# Side-chain swaps in a minibinder against PAI 1

The target was protease synthase and sporulation negative regulatory protein PAI 1, from an unclassified Candidatus Hydrogenedentes.

Target sequence: MAASEHEPLSFSRLAPCHIPLLIPLETESYPEPWTFNMFMQEVSNENSRFFLMFEGGRLAGYGGFWLLVDEIHITRVTIAPTLRGRGLAKRLMEYLFEAAHHCGAHTAWLEVRASNLRAIRLYEDLGFVHKGCRKAYYQRTNEDAMVMTRTIGTDIG

Starting 65-residue minibinder: MTEEEKKIQEMYDKATDQERQAMVAAGLYDPYYGGQLAYSNMSEEEKKESLKRLNKTLKHWREKR

Predicted structure:
């Protein structure tokens, strides 16, 4: 009962054996899903930090970033559709920020579809601010990308 | 292809893997979303910011040698 309400979260660095597990969720989540080879590129990229989040052995989400000197570029943040609405995206992002902080990063950047108001609101709640707009960035859907950034660390102001 | 797009594509083609990653992160090129068009479709303000981020990274890597 209480022990099964919500299993503890655990995180693992992306490895090749994980990629088949990710593909169904990636395909379900995005109109332009990453391919197997794109995930393999993240595995082999020395600047990539890409993680899976599990809840009691079930894949709950995944995401990562590229570390470039003192900034990160968030590359993906994905939560299983059946598990959305529980603050899990926030938990994953906090894990990524902690990992980035330990790597010496001070700034995070991301792009998000301008139409994805839920994700934008999440990122705003996490301290991201708007920095720019990339017109027609998502060419297949002819959608703009919003560029957002925040500082990483304990800074309040 | 405009002259700006040709320059960005040439820069990307000649870049090392690290430099390409920095270009993608800064928004100058995206092999999955728009290629060399990513930069040419930016506002002037975005172009300045993207080049600033790229140059900071490249300067750091040169100084680490």
């Amino acid at each position: 009962m209480a022990a099964s309400e919500h299993e503890p979260l655990s995180f693992s660095r992306l490895a090749p054996c994980h990629i088949p597990l990710l593909i169904p969720l990636e395909t379900e989540s995005y109109p332009e899903p990453w391919t197997f080879n794109m995930f393999m590129q993240e595995v082999s990229n020395e600047n990539s930090r890409f993680f899976l989040m599990f809840e009691g052995g079930r894949l709950a989400g995944y995401g990562g970033f590229w570390l470039l000197v003192d900034e990160i570029h968030i590359t993906r943040v994905t939560i299983a559709p059946t598990l959305r609405g529980r603050g899990l995206a926030k938990r994953l992002m906090e894990y990524l920020f902690e990992a980035a902080h330990h790597c010496g990063a001070h700034t995070a950047w991301l792009e998000v579809r301008a139409s994805n108001l839920r994700a934008i609101r999440l990122y705003e709640d996490l301290g991201f601010v708007h920095k720019g707009c990339r017109k027609a960035y998502y060419q297949r859907t002819n959608e703009d990308a919003m560029v957002m950034t925040r500082t990483i660390g304990t800074d309040i102001g | 292809m405009t002259e700006e797009e040709k320059k960005i594509q040439e820069m990307y083609d000649k870049a090392t893997d690290q430099e390409r990653q920095a270009m993608v992160a800064a928004g100058l090129y995206d092999p999955y979303y728009g290629g060399q068009l990513a930069y040419s479709n930016m506002s002037e303000e975005e172009k300045k910011e993207s080049l600033k981020r790229l140059n900071k990274t490249l300067k750091h890597w040169r100084e680490k040698r």

The site lay largely on the target's strands and loops. Binder helix 2 rested against target N47, W66, L68 and H73, and the loop after it reached target M38, R134 and their surroundings. Binder helix 3 ran from the target's K131–C133 strand, past W109 and the acidic D70 and E71, to the nonpolar L68 and V69.

Nothing was measured in a lab: every structure and outcome was a computed prediction.

## 1. Q21F

Summed up briefly, the prediction for Q21F was far worse. In helix 2, binder Q21 had hydrogen-bonded to target N47 and rested against both it and W66. The mutant could not be placed reliably on the target, leaving no new contacts to read. Phenylalanine has no amide, so losing that hydrogen bond was a plausible cause. The swap was dropped.

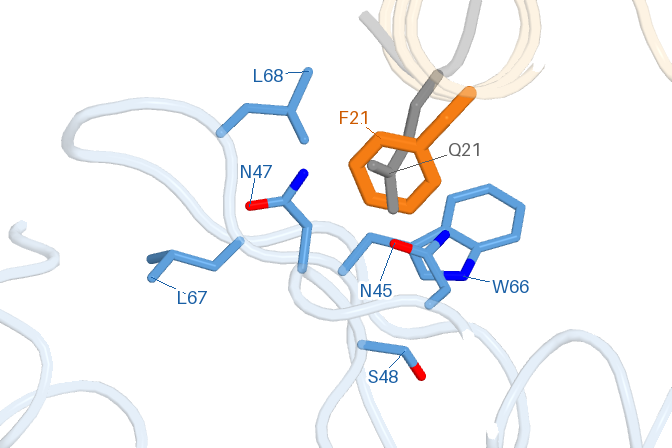
Q21F near target N47 and W66, with the old side chain gray, the new one orange and target residues blue. Only one of the repeated predictions is pictured each time, with dashes for its possible hydrogen bonds; the text counts only contacts that most of the models share.

## 2. R53H

The R53H variant showed sharply reduced predicted binding. From helix 3, binder R53 had formed a salt bridge with target E71 and lain against W109, despite the like charge of target R134 nearby. With histidine, no dependable binding arrangement emerged. Shorter and mostly uncharged, it probably could not replace the salt bridge. R53 stayed.

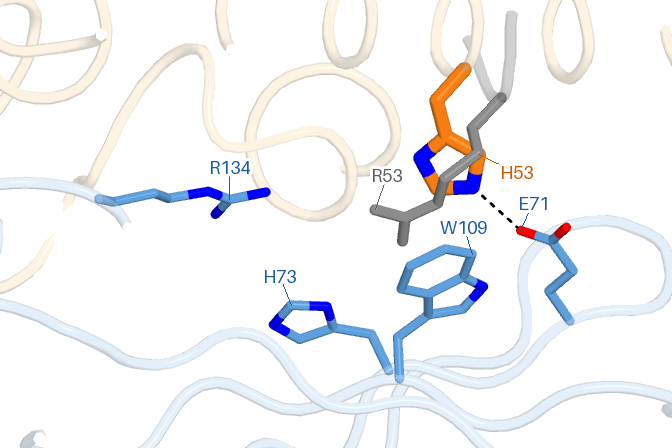
R53H with target E71, H73, W109 and R134.

## 3. V24I

The V24I variant roughly kept its predicted affinity. Valine and isoleucine both leaned on target W66 from helix 2. Both are branched and nonpolar, and the extra carbon found no new partner. The starting design remained the best design so far.

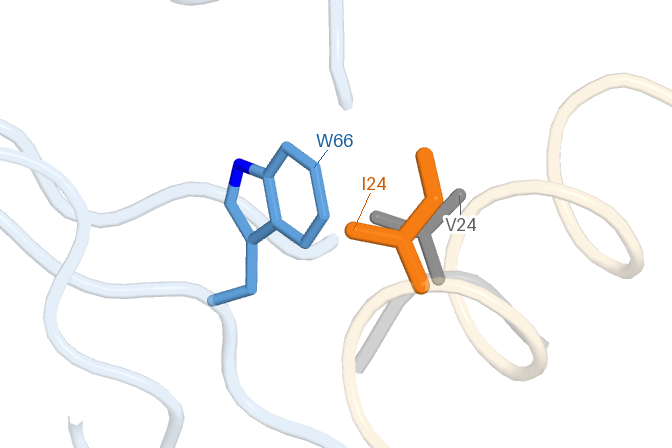
V24I beside target W66.

## 4. E46L

Per the model, E46L probably enhanced recognition of the target. Binder E46, in helix 3, had touched target G132 and C133 and hydrogen-bonded to the C133 backbone. Leucine gave up that bond, stayed on G132 and reached target V147. Meanwhile, target L68 gained contact with binder Q21 and lost it with A25.

Glycine and valine offer a mostly nonpolar surface, which may suit leucine better than a carboxylate that is costly to pull out of water. E46L was carried forward.

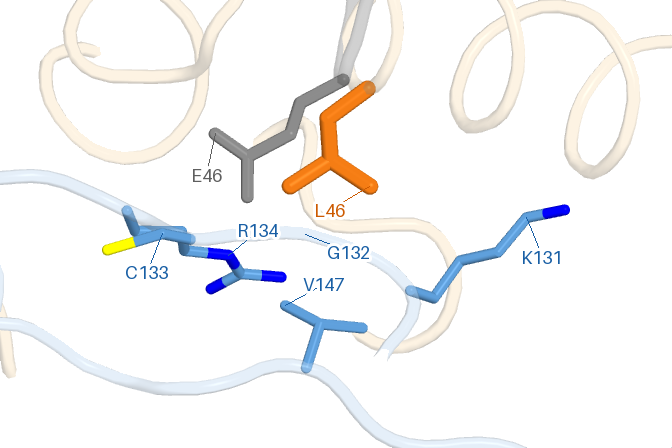
E46L with target G132, C133 and V147.

## 5. T57V

In a word, the prediction for T57V was neutral. This helix 3 position touched target V69 before and after the swap. Valine has nearly threonine's shape, with a methyl in place of the hydroxyl, so the hydroxyl seemed to contribute little. The swap was not kept.

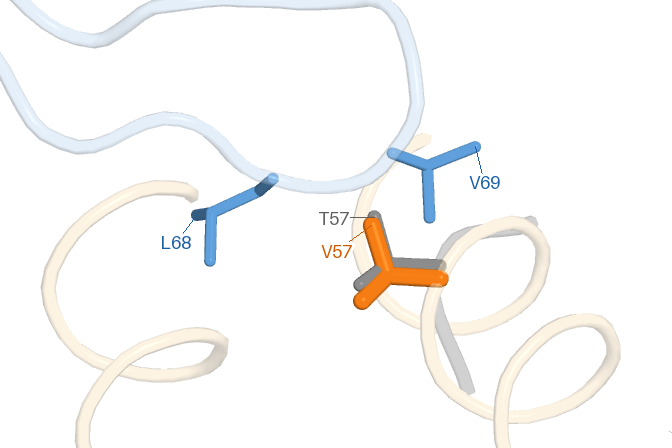
T57V beside target L68 and V69.

## 6. M23F

The M23F variant showed improved predicted binding. Neither side chain at this helix 2 position made steady contact with the target, so direct contacts did not explain the gain.

Elsewhere, binder A25 regained target L68, the backbone of binder G27 hydrogen-bonded to target R134, and binder Y33 met target Q139. Binder Q21 left target L68, and binder D30 and Y33 left target Y137. The ring may have altered the binder's own packing and shifted the following loop. M23F joined E46L in the best design so far.

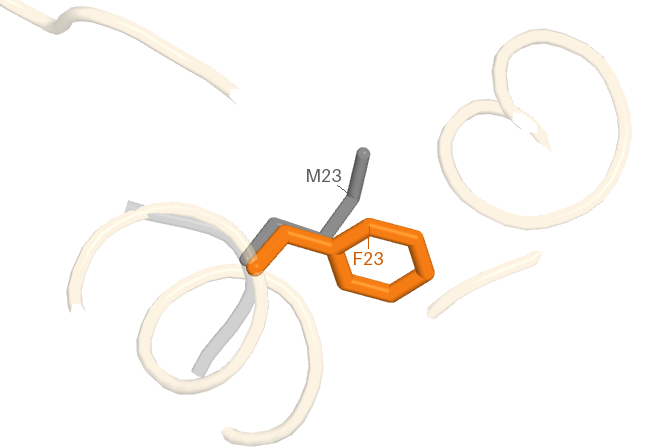
M23F, with no target residue close enough to be drawn.

## 7. T57V

On the M23F/E46L background, the T57V variant held about the same predicted affinity. Both side chains now touched target L68 and V69, while binder Y33 lost target Q139 in the mutant. Shape again seemed to matter more than polarity, and T57 stayed.

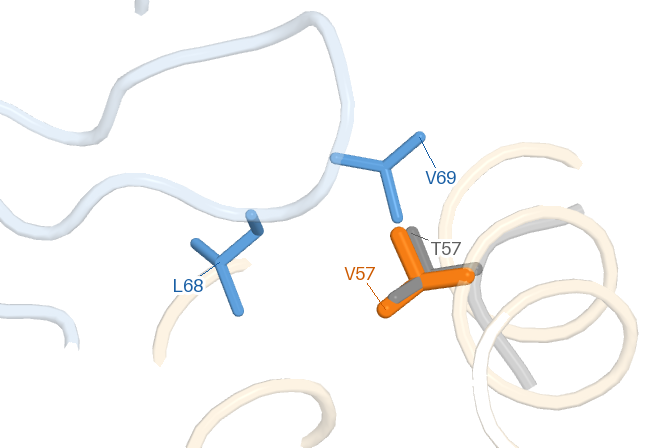
T57V with target L68 and V69.

## 8. Q21F

Per the model, Q21F probably impaired recognition on this background too. This time the contacts could be read: F21 lay against target N47, W66 and L68, whereas glutamine had touched W66 and hydrogen-bonded to N47. Binder L46 also lost target C133. Broader packing apparently did not repay the missing polar bond, and the swap was discarded.

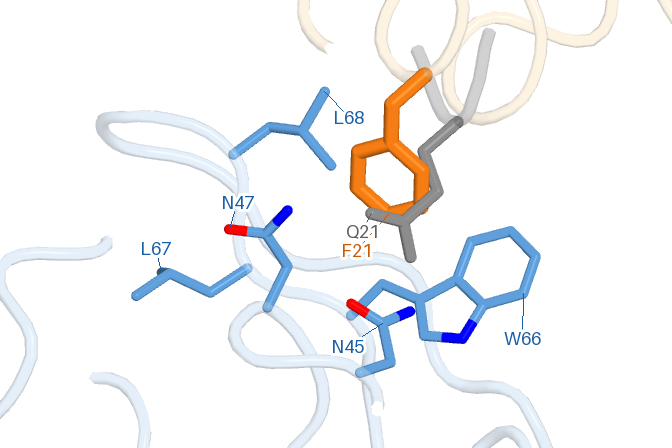
Q21F among target N47, W66 and L68.

## 9. W61F

The one-word prediction for W61F was worse. Binder W61, late in helix 3, had rested on target L68, but the smaller phenylalanine only grazed L68 and N47. Binder A25 and T57 also lost L68, although binder Y32 and Y33 picked up target W34 and E32, respectively. The large indole probably helped hold a nonpolar cluster together around L68. W61 was retained.

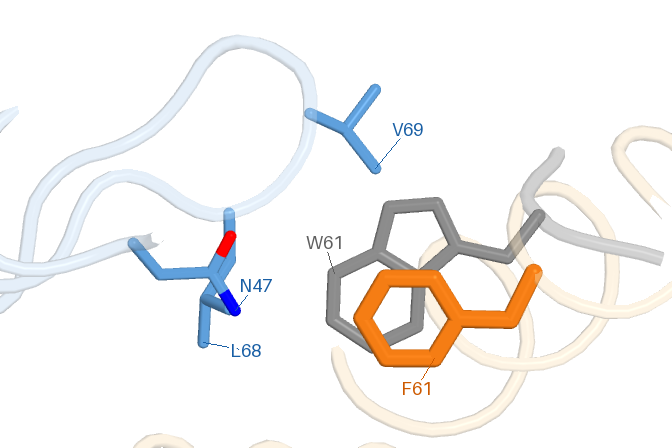
W61F with target N47, L68 and V69.

## 10. M42L

The M42L variant showed stronger computed binding. In the binder's loop, M42 had only brushed target C133 and R134, whereas leucine settled against R134. New hydrogen bonds joined binder S43 to the target C133 backbone and binder D30 to target Q139. In exchange, binder G27 lost its bond to target R134, binder N41 lost one to the target K135 backbone, and binder E49 lost a salt bridge with target K131.

Leucine is less flexible than methionine and may have steadied the loop against the nonpolar stem of the arginine. The best design so far became M23F/M42L/E46L.

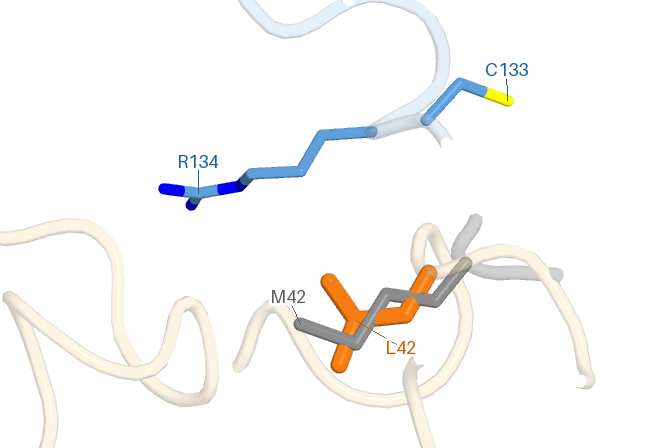
M42L beside target C133 and R134.

## 11. A25V

The A25V variant lost predicted affinity. In helix 2, binder A25 had fitted against target L68 and H73, with its backbone hydrogen-bonded to H73. Valine touched both and added target W66, and binder Q21 gained packing against target N47, but the backbone bond disappeared. The branched side chain may have kept the helix from approaching H73 at a suitable distance or angle. A25 stayed.

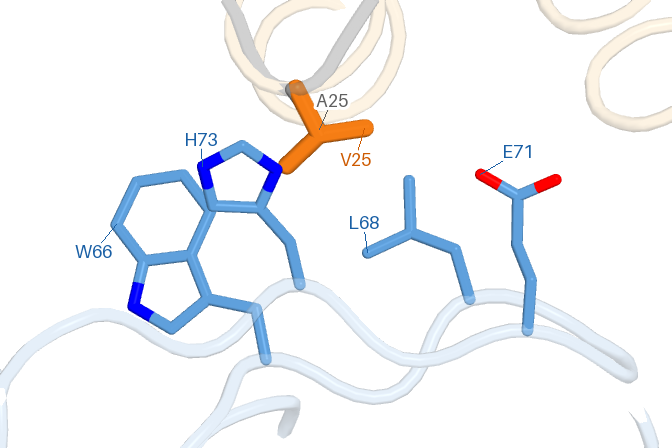
A25V among target W66, L68, E71 and H73.

## 12. Q21F

Per the model, Q21F probably weakened recognition once more. Binder Q21 by now hydrogen-bonded to target N45 and N47, while phenylalanine merely lay against N45 and W66. Binder Q18 gained a hydrogen bond and packing with the target's own E46, and binder E45 met target K131, without making up the loss. The repeated result suggested that these target asparagines favor a polar partner. Q21 was kept.

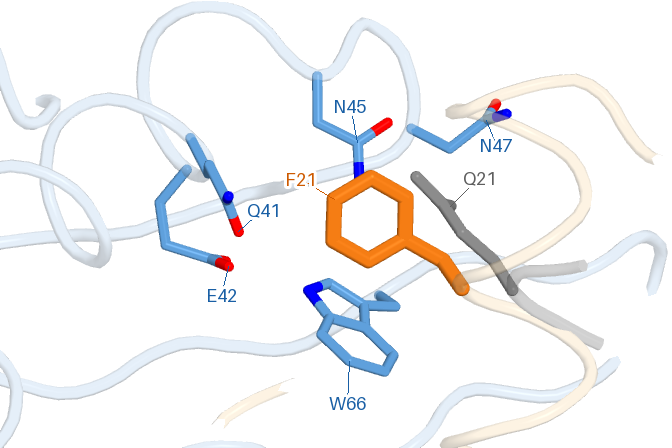
Q21F with target N45, N47 and W66.

## 13. D17P

The predicted effect of D17P came down to one word: neutral. Neither residue held a steady contact with the target. Proline usually disrupts helices but is often tolerated in their first turn, which may explain its harmlessness early in helix 2. It was not carried forward.

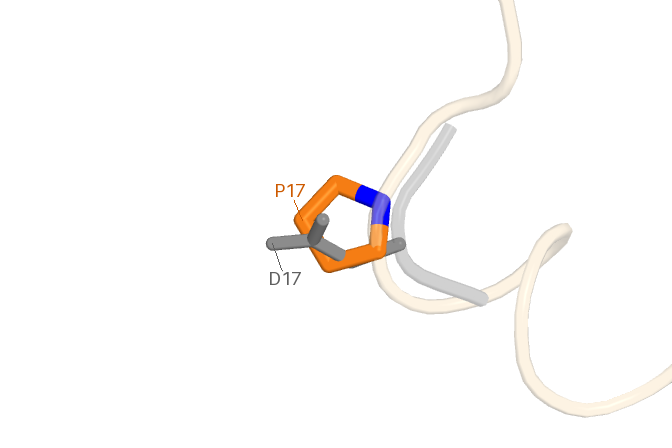
D17P, with no target residue near enough to be shown.

## 14. S50Y

The S50Y variant showed greatly reduced predicted binding. Binder S50, in helix 3, had no lasting target contact, while tyrosine reached target W109 and R134. Binder Q21 lost its hydrogen bond to target N47, and binder D30 its bond to target Q139. Binder N41 traded its backbone pairing with target K135 for a different bond to that backbone, and binder G27 and R53 gained contacts with target R134 and E71, respectively.

Such widespread changes suggested that the bulky ring had wedged the binder out of position. S50 stayed.

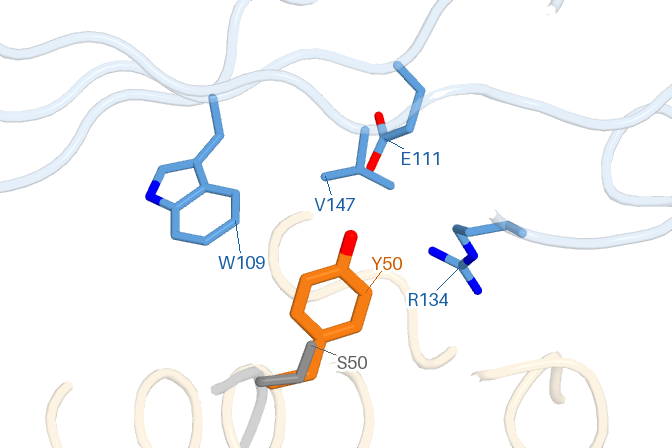
S50Y with target W109, E111, R134 and V147.

## 15. L46T

The L46T variant lost a great deal of predicted affinity. Binder L46 had covered target K131, G132, C133 and V147, but threonine only skimmed K131 and G132. The backbone bonds from binder N41 and S43 to target K135 and C133 vanished, as did the bond from binder D30 to target Q139, though binder W61 gained target N47.

With leucine favored over both glutamate and threonine, this patch appeared to need a nonpolar side chain with enough reach, which may also support the neighboring loop. L46 was retained.

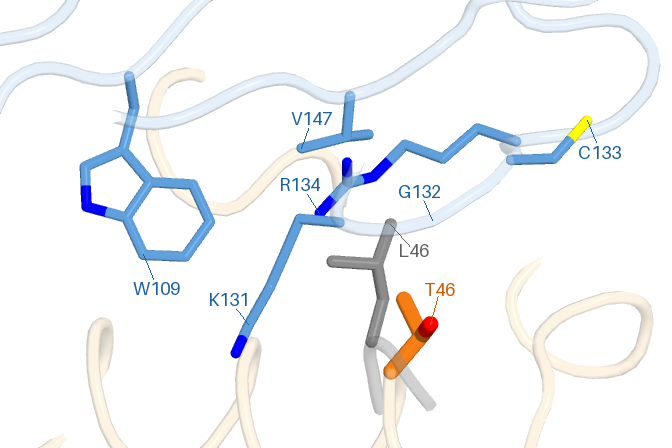
L46T with target K131, G132, C133 and V147.

## 16. G27K

Per the model, G27K probably impaired recognition severely. Binder G27, in the loop, had scarcely reached target R134. Lysine lay against target E111 and R134 and formed a salt bridge with E111, while binder D30 lost its bond to target Q139.

The contacts alone did not explain so large a drop. Glycine may allow a turn that lysine strains, or the added charge may have sat poorly beside R134. The swap was dropped.

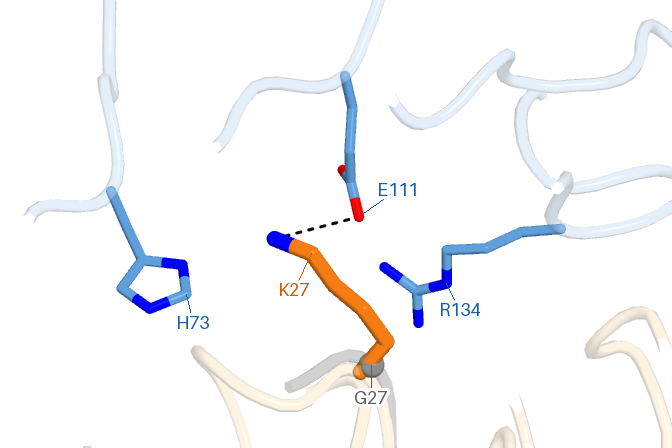
G27K with target H73, E111 and R134.

## The final design

The best design overall was M23F/M42L/E46L. It was predicted to bind far better than the start, and its interface was modelled with confidence.

Final sequence: MTEEEKKIQEMYDKATDQERQAFVAAGLYDPYYGGQLAYSNLSEELKKESLKRLNKTLKHWREKR

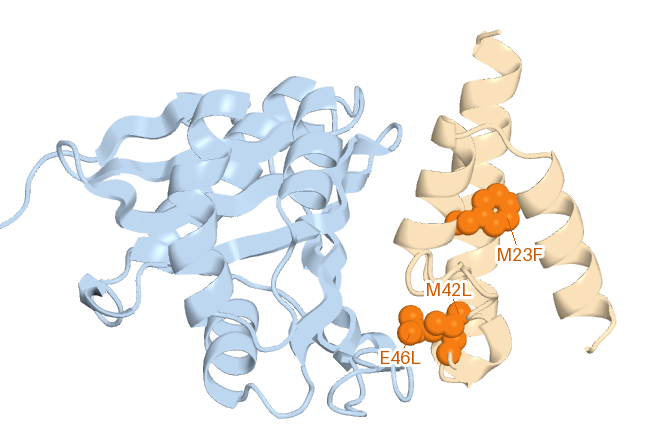
The final complex, with the target pale blue, the binder pale orange and the M23F/M42L/E46L side chains as orange spheres.

## What this target wants from a binder

The predictions favored leucine at binder positions 42 and 46, against target R134 and the G132/V147 patch, with the binder's loop backbone bonded to target C133 and K135. They also favored phenylalanine at 23, apparently indirectly.

Across the rest of the interface, they preferred a hydrogen-bonding glutamine at 21 for target N45 and N47, a small alanine at 25 beside target H73, a long, positive arginine at 53 for target E71, and a large tryptophan at 61 over target L68. Similar branched side chains were interchangeable at 24 and 57, and 17 tolerated proline.

The predictions argued against adding bulk at binder 25, 27 or 50, putting phenylalanine at 21, or shortening the side chains at 46, 53 or 61. New contacts were no guarantee of a gain, especially where they came from enlarging a small residue.